# An antibody Fv against a transposase family protein

The target is a transposase family protein from Gordonia alkanivorans, possibly a single domain of it.

Target sequence: MLKIENLVVLGVGVEDDDDGQLLVVSVRAKRGQDSRCPHCRRRRPGYDRSHHPRRWRHLDLGGMRCYLQGHIGRVDCSLHGVVTEHVPWARPAAKMTRRFDDTVAWLAA

Starting Fv, with heavy (HC) and light (LC) chains each numbered sequentially: VH: EVQLVESGGGLVQPGGSLRLSCAASGFAFNSLRIHWVRQAPGKGLEWVAYIRQKRFYISYADSVKGRFTISADTSKNTAYLQMNSLRAEDTAVYYCARGPYITYEGYSNAFAYWGQGTLVTVSS VL: DIQMTQSPSSLSASVGDRVTITCRASQSIGDYLAWYQQKPGKAPKLLIYSASYLQSGVPSRFSGSRSGTDFTLTISSLQPEDFATYYCQQYFLSPRRTFGQGTKVEIK

Modelled complex:
Amino acid sequence: MLKIENLVVLGVGVEDDDDGQLLVVSVRAKRGQDSRCPHCRRRRPGYDRSHHPRRWRHLDLGGMRCYLQGHIGRVDCSLHGVVTEHVPWARPAAKMTRRFDDTVAWLAA
Amino acid sequence: EVQLVESGGGLVQPGGSLRLSCAASGFAFNSLRIHWVRQAPGKGLEWVAYIRQKRFYISYADSVKGRFTISADTSKNTAYLQMNSLRAEDTAVYYCARGPYITYEGYSNAFAYWGQGTLVTVSS
Amino acid sequence: DIQMTQSPSSLSASVGDRVTITCRASQSIGDYLAWYQQKPGKAPKLLIYSASYLQSGVPSRFSGSRSGTDFTLTISSLQPEDFATYYCQQYFLSPRRTFGQGTKVEIK
């Protein structure tokens, strides 16, 4: 159960690494929320797309480590140039989801 | 360079036992994670067993559960498959395999690394 | 267990032909599917992972795609070194794995 607005769940898998099992949730932005400049939030022409999906660490789900996984690209913004598209579930360049970062900040307060 | 090398195959009678080894090198993770996959002559691939040494975990295919035991010696970076109560249908080339090194950008559990295989023949 | 049904069991083709091999999962497995090539006397070699991603060092004539629970491996222009047996593999609920029964690609 992901409580993140503006995303679509495409599938769920269970993987195993050196630290145990982990949940991988494949996602994309909702239609209309894709291909946006992260600065002005307006839709812009696509510039490219990554070959490999990117992962963001999310809050543990059911005691299992959880990652969101998705393909993102860059857009050609008339105001801000070629930039990585806005990702609804994460801040620019973040390795964790917005919910993960907000939870860590709350606990440190 | 990542390498996996199997050894210990041979001819054995039904009901007999044999221990296979899978020596791993080129991995720098202080943990051993190995799958065994077998292939009967002229047949397809069948997953057999798995060991993860860190946070110890073992899994077996139903066809070998109770007869095969997987173990590891991390000091030698080697996994073992102890095969007991062997049957004719266990005749196969046995491979060890694993996925690639995990980077924080992505992960794949597909088998990028395979050993050369070791033949086990169970025949009276 | 998740069953993988691969077709055809074998095919004959000439160098330069477009070859298509299919694999169907008995349930949804998302993109958790790999394709392997195996030549006689050799270990399998990973070609495609996550249904459509080309493994490093694999020629671009190989491609993979997914439609629901149906997966396809395509060789756009068959080369002499591509005569081999091909296997699909699901890895949806690690660590367990299930392979298709294989497709032998033979020279016509």

All structures and binding effects described here are computed predictions, not experimental measurements.

## Around the target's Glu15 to Asp19

Round 1 makes two replacements, HC p.Asn109Tyr and LC p.Tyr32Asn. HC Asn109 hydrogen-bonds to the backbone of target Asp16, while LC Tyr32 rests on target Gly13 and Glu15 and hydrogen-bonds to the latter. The change is predicted to hurt binding, so the starting design remains the current lead. The variant cannot be placed reliably; either added bulk at HC 109 or the missing LC ring could be responsible.

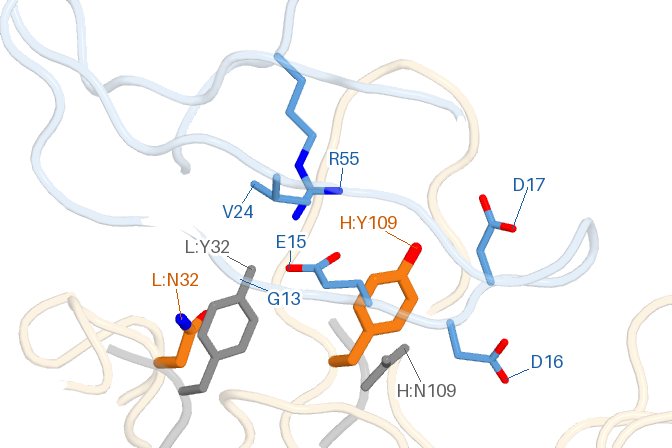
HC p.Asn109Tyr and LC p.Tyr32Asn near target Gly13, Glu15 and Asp16, with old side chains gray, new ones orange and target residues blue. Dashes in these pictures mark polar contacts in a single prediction; a bond that most other predictions lack is treated as absent in the text.

Round 2 combines HC p.Ser31Ala, HC p.Ile102Phe and LC p.Ser94Ala. HC Ser31 hydrogen-bonds to target Asp18, HC Ile102 touches target Asp17, and LC Ser94 touches target Glu15 and bonds through its backbone to Val14 and Gln21. The variant is predicted to bind about as tightly as the current lead, which stays. Both new HC residues only graze the target, and LC Ala94 meets target Glu15 and Asp16. A new salt bridge from HC Arg98 to target Asp18 may offset the losses.

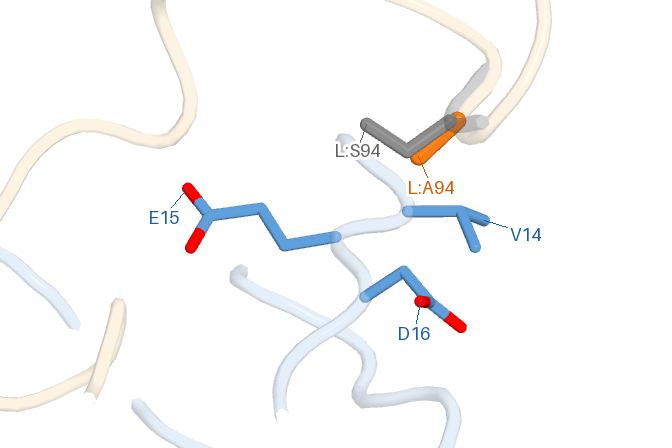
LC p.Ser94Ala beside target Val14, Glu15 and Asp16.

Round 3 pairs HC p.Arg52Asp with LC p.Tyr49Lys. HC Arg52 forms a salt bridge with target Asp16 and touches Asp18 and Gly20; LC Tyr49 hydrogen-bonds to target His52. Next to the current lead, the variant is expected to bind far worse and is dropped. No dependable pose emerges. A carboxylate facing the target's aspartates probably repels them, although the LC replacement may contribute.

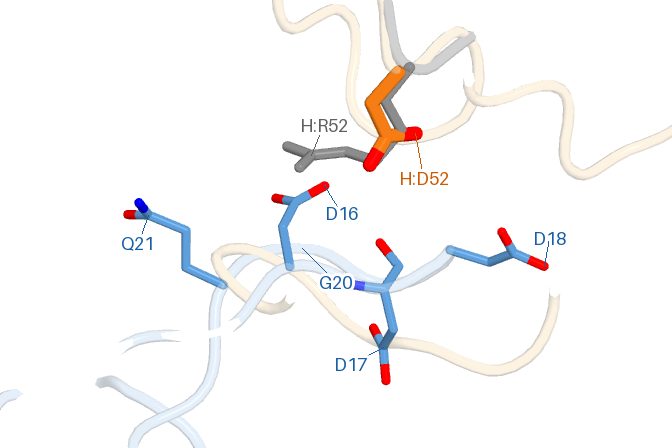
HC p.Arg52Asp near target Asp16, Asp18 and Gly20, with the variant overlaid on the earlier design's pose.

Round 4 introduces HC p.Lys54Arg, HC p.Tyr107Pro and LC p.Phe92Tyr. HC Lys54 touches target Asp18 and forms a salt bridge with Asp19. HC Tyr107 hydrogen-bonds to target Asp16 and Arg55, and LC Phe92 pairs backbones with target Val14. The change is neutral for predicted binding and is not kept. HC Arg54 preserves the bridge, suggesting that either cation serves. The other two positions lose steady contact, perhaps balanced by new bonds from HC Arg98 and Ser108 to target Asp18 and Glu15, respectively.

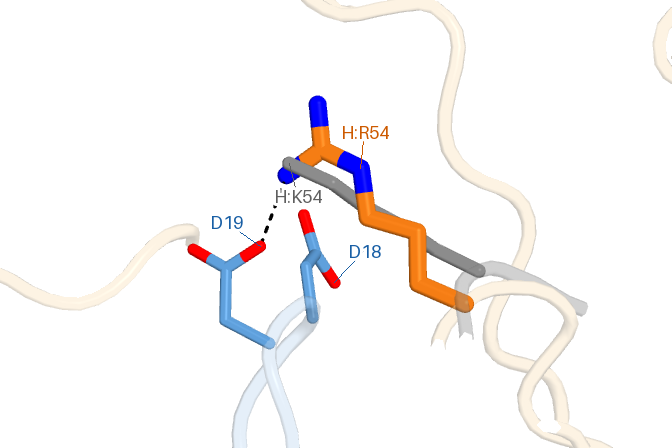
HC p.Lys54Arg beside target Asp18 and Asp19.

Round 5 tests HC p.Tyr50Phe and HC p.Gly106Ser. HC Tyr50 lies against target Asp16 and hydrogen-bonds to it, whereas HC Gly106 brushes target Arg55. Modelled binding is about as tight as for the current lead, which is retained. HC Phe50 still touches the aspartate and HC Ser106 makes no lasting contact, so the tyrosine hydroxyl appears dispensable.

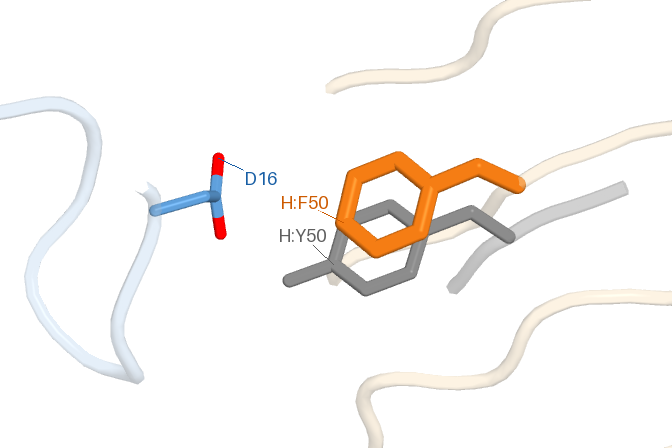
HC p.Tyr50Phe beside target Asp16.

Round 6 brings together HC p.Arg55Glu, HC p.Asn109His and LC p.Tyr49Asn. The original residues contact target Asp19, the Asp16 backbone and His52, respectively. Against the current lead, predicted binding is worse, and the variant is set aside. Its pose is uncertain. Another acid near target Asp19 is plausibly unfavorable, but either lost hydrogen bond could also matter.

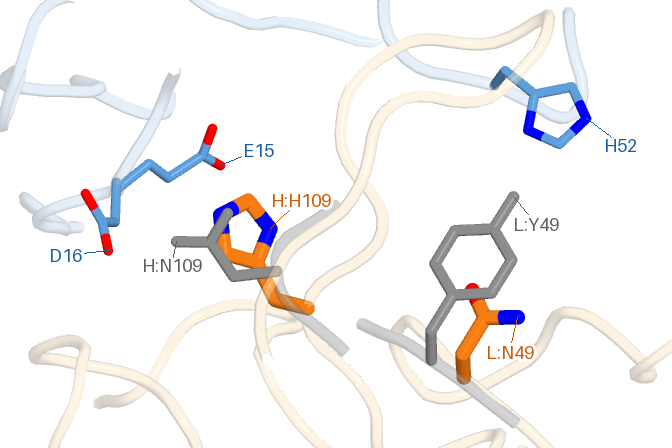
HC p.Asn109His and LC p.Tyr49Asn with target Glu15, Asp16 and His52.

Round 7 repeats HC p.Tyr50Phe, now with HC p.Asn109Leu. Both original side chains hydrogen-bond to target Asp16. The change is predicted to weaken binding and is discarded. No reliable pose is found. Because HC Phe50 is tolerated in round 5, the leucine is the likelier cause: it resembles asparagine in size but cannot bond to the target's backbone.

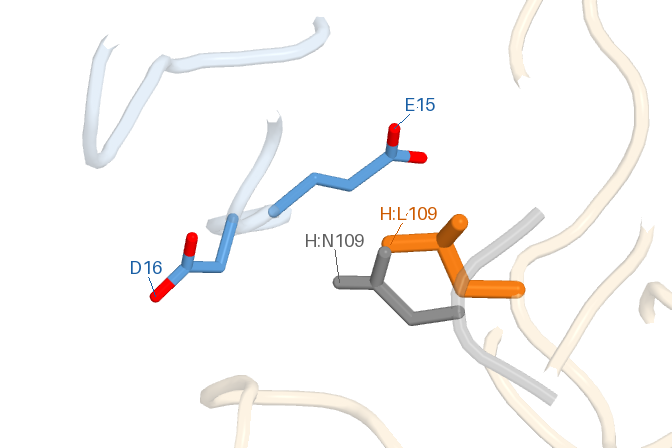
HC p.Asn109Leu near target Glu15 and Asp16.

## The target's histidine loop and acidic loop

Round 8 applies HC p.Tyr107Leu and LC p.Tyr53Asn. HC Tyr107 bonds to target Asp16 and Arg55; LC Tyr53 covers target His51, His52, Pro53 and His71, hydrogen-bonding to the last. The variant is expected to bind about as tightly as the current lead and does not displace it. HC Leu107 merely skims target Glu15, and LC Asn53 skims target His52. The contacts do not explain why so much can be lost without penalty.

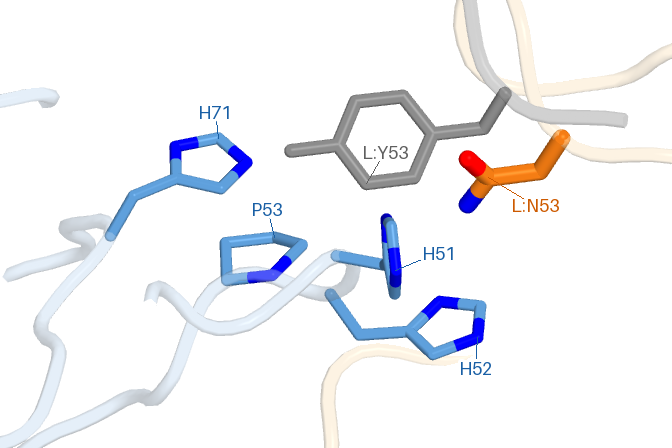
LC p.Tyr53Asn beside target His51, His52, Pro53 and His71.

Round 9 joins HC p.Ile102Ala to LC p.Pro95Ile. HC Ile102 leans on target Asp17, and LC Pro95 has no steady partner. Next to the current lead, the variant is predicted to bind better, and it becomes the new lead. HC Ala102 hardly reaches the target, while LC Ile95 now sits against target Asp16. That contact, or a backbone freed from proline, may outweigh the loss of hydrogen bonds at HC Tyr107, LC Phe92 and LC Ser94, but neither replacement is isolated.

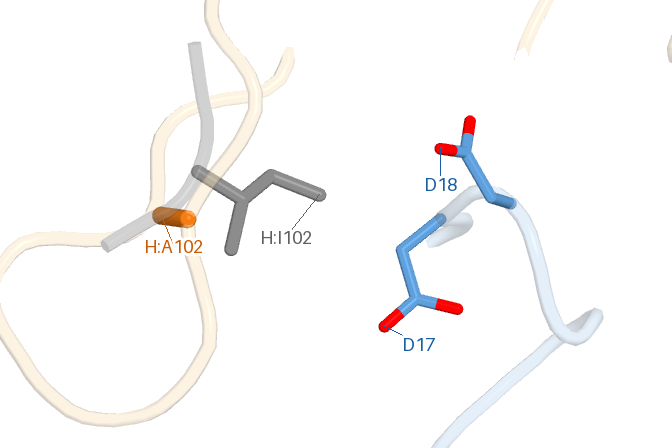
HC p.Ile102Ala beside target Asp17 and Asp18.

Round 10 makes HC p.Ser31Arg and HC p.Arg52Ser. HC Ser31 touches target Asp18, and HC Arg52 holds its salt bridge to target Asp16. The change greatly hurts predicted binding and is dropped. The variant has no trustworthy pose. Together with round 3, this suggests that HC 52 needs its long, positive side chain, though crowding by HC Arg31 is also possible.

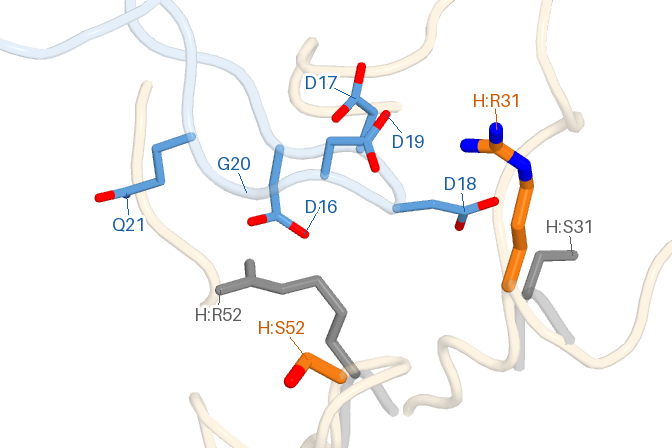
HC p.Arg52Ser and HC p.Ser31Arg near target Asp16 to Gln21, with the variant overlaid on the earlier design's pose.

Round 11 combines LC p.Tyr49Ile and LC p.Tyr53Ser. LC Tyr49 hydrogen-bonds to target His52; LC Tyr53 rests on target His52 and Pro53 and bonds to His71. The variant is predicted to bind much less tightly than the current lead, which stands. Its placement is unresolved. Since round 8 tolerates losing LC Tyr53, the likelier cause is losing LC Tyr49, or both rings together.

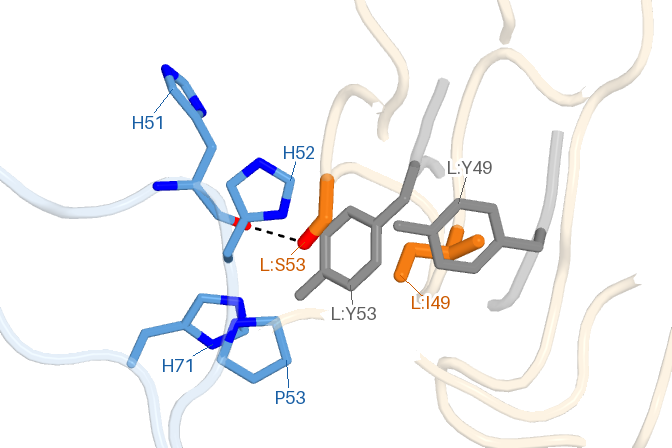
LC p.Tyr53Ser and LC p.Tyr49Ile beside target His51, His52, Pro53 and His71.

## Along the target strand from Gly11 to Asp16

Round 12 pairs HC p.Lys54His with LC p.Tyr32Asn. HC Lys54 bridges to target Asp19, and LC Tyr32 contacts target Gly13 and Glu15. Compared with the current lead, computed binding is far worse, and neither replacement is kept. No convincing pose results. Histidine is mostly uncharged and asparagine covers little of the strand, so both could contribute.

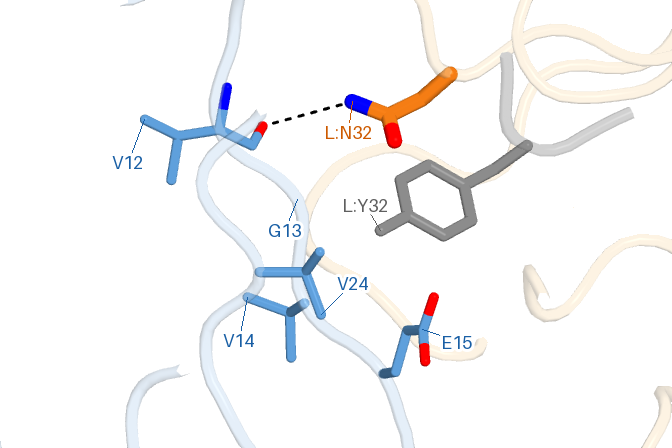
LC p.Tyr32Asn near target Gly13, Glu15 and Val24.

Round 13 tests LC p.Tyr32Trp and LC p.Leu93Asp. LC Tyr32 lies over target Gly13 and Glu15, and LC Leu93 touches target Val14. The change is predicted to help binding, and both replacements enter the current lead. LC Trp32 keeps the hydrogen bond to target Glu15 and spans Gly13 and Val24, while LC Asp93 makes no stable contact. Glycine leaves room for a broad ring, which may explain the gain, although the aspartate's share is unknown.

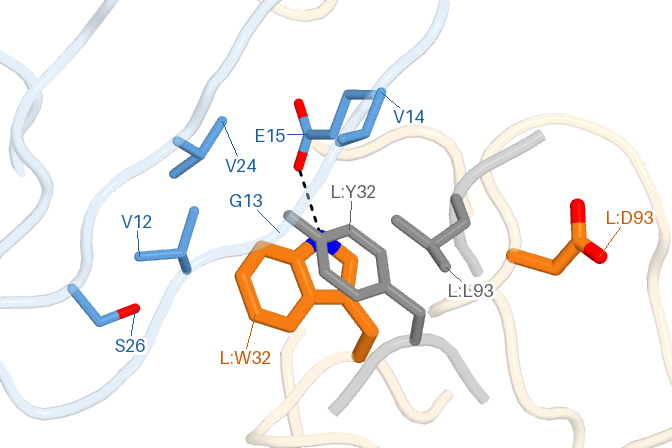
LC p.Tyr32Trp and LC p.Leu93Asp beside target Gly13, Val14, Glu15 and Val24.

Round 14 introduces HC p.Tyr101Arg and LC p.Ser94Leu. HC Tyr101 rests on target Asp18, and LC Ser94 on target Val14 and Glu15. The variant is expected to bind far less tightly than the current lead and is set aside. HC Arg101 scarcely meets the aspartate, and LC Leu94 extends to target Gln21. HC Tyr50 and Arg52 lose packing against target Asp16 and Asp18, respectively, hinting that the new side chains disturb the fit.

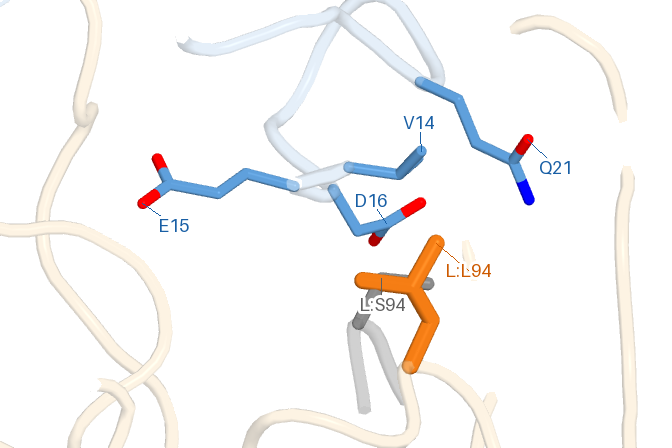
LC p.Ser94Leu among target Val14, Glu15, Asp16 and Gln21.

Round 15 makes HC p.Ile58Thr, HC p.Tyr101Lys and LC p.Gly30Ile. Of the original residues, only HC Tyr101 has a steady partner, target Asp18. Next to the current lead, the variant is predicted to bind better, and all three replacements are carried forward. HC Thr58 has no steady contact, and HC Lys101 only brushes the aspartate. LC Ile30 covers target Gly11 and Val12, while LC Trp32 gains target Val14 but loses its hydrogen bond to Glu15. Wider nonpolar contact is a plausible, unisolated cause. The tolerated lysine also shifts suspicion in round 14 toward LC Leu94.

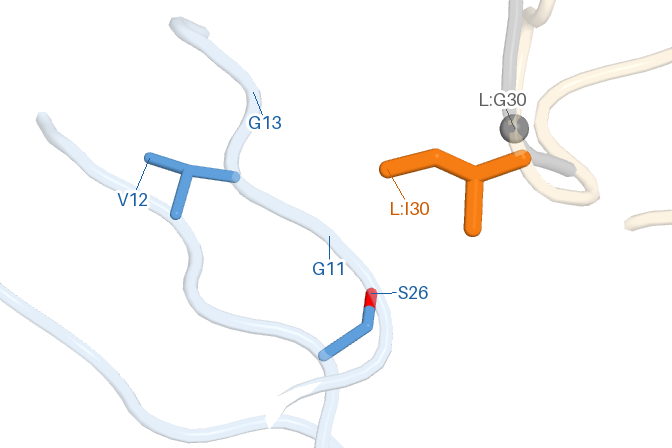
LC p.Gly30Ile beside target Gly11, Val12 and Gly13.

## The whole interface

The best design accumulates the replacements of rounds 9, 13 and 15. It is predicted to bind far better than the starting Fv, with moderate confidence in the modelled interface.

Final sequence: VH: EVQLVESGGGLVQPGGSLRLSCAASGFAFNSLRIHWVRQAPGKGLEWVAYIRQKRFYTSYADSVKGRFTISADTSKNTAYLQMNSLRAEDTAVYYCARGPKATYEGYSNAFAYWGQGTLVTVSS VL: DIQMTQSPSSLSASVGDRVTITCRASQSIIDWLAWYQQKPGKAPKLLIYSASYLQSGVPSRFSGSRSGTDFTLTISSLQPEDFATYYCQQYFDSIRRTFGQGTKVEIK

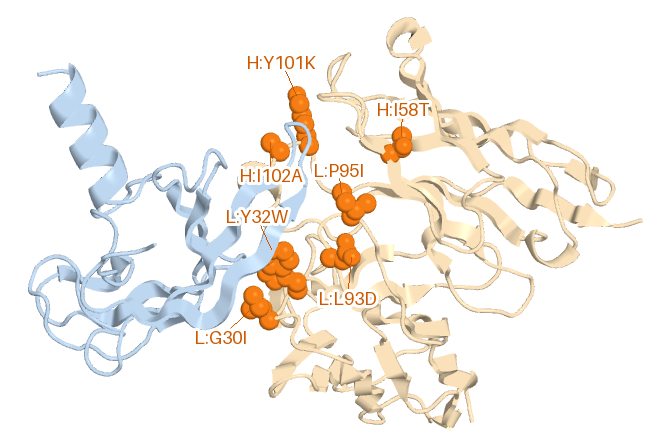
The final complex, with the target pale blue, the binder pale orange and side chains that differ from the start as orange spheres.

The predictions favor positive side chains around the target's acidic stretch: HC Arg52 at Asp16, HC Arg33 and Arg98 at Asp18, and lysine or arginine at HC 54 for Asp19. They also favor a small hydrogen-bonding amide at HC 109, facing the target's Asp16 backbone. Along the target strand, the preferred combination is nonpolar LC Ile30 and Ile95, a large aromatic at LC 32 and a small residue at LC 94. LC Tyr53 covers the target's histidines but appears replaceable while LC Tyr49 remains.

The predictions disfavor acids facing the target's aspartates, losing the charge at HC 52 or 54, replacing HC Asn109 or LC Tyr49, shrinking LC 32 and enlarging LC 94. Because every round changes several residues, these preferences remain inferences.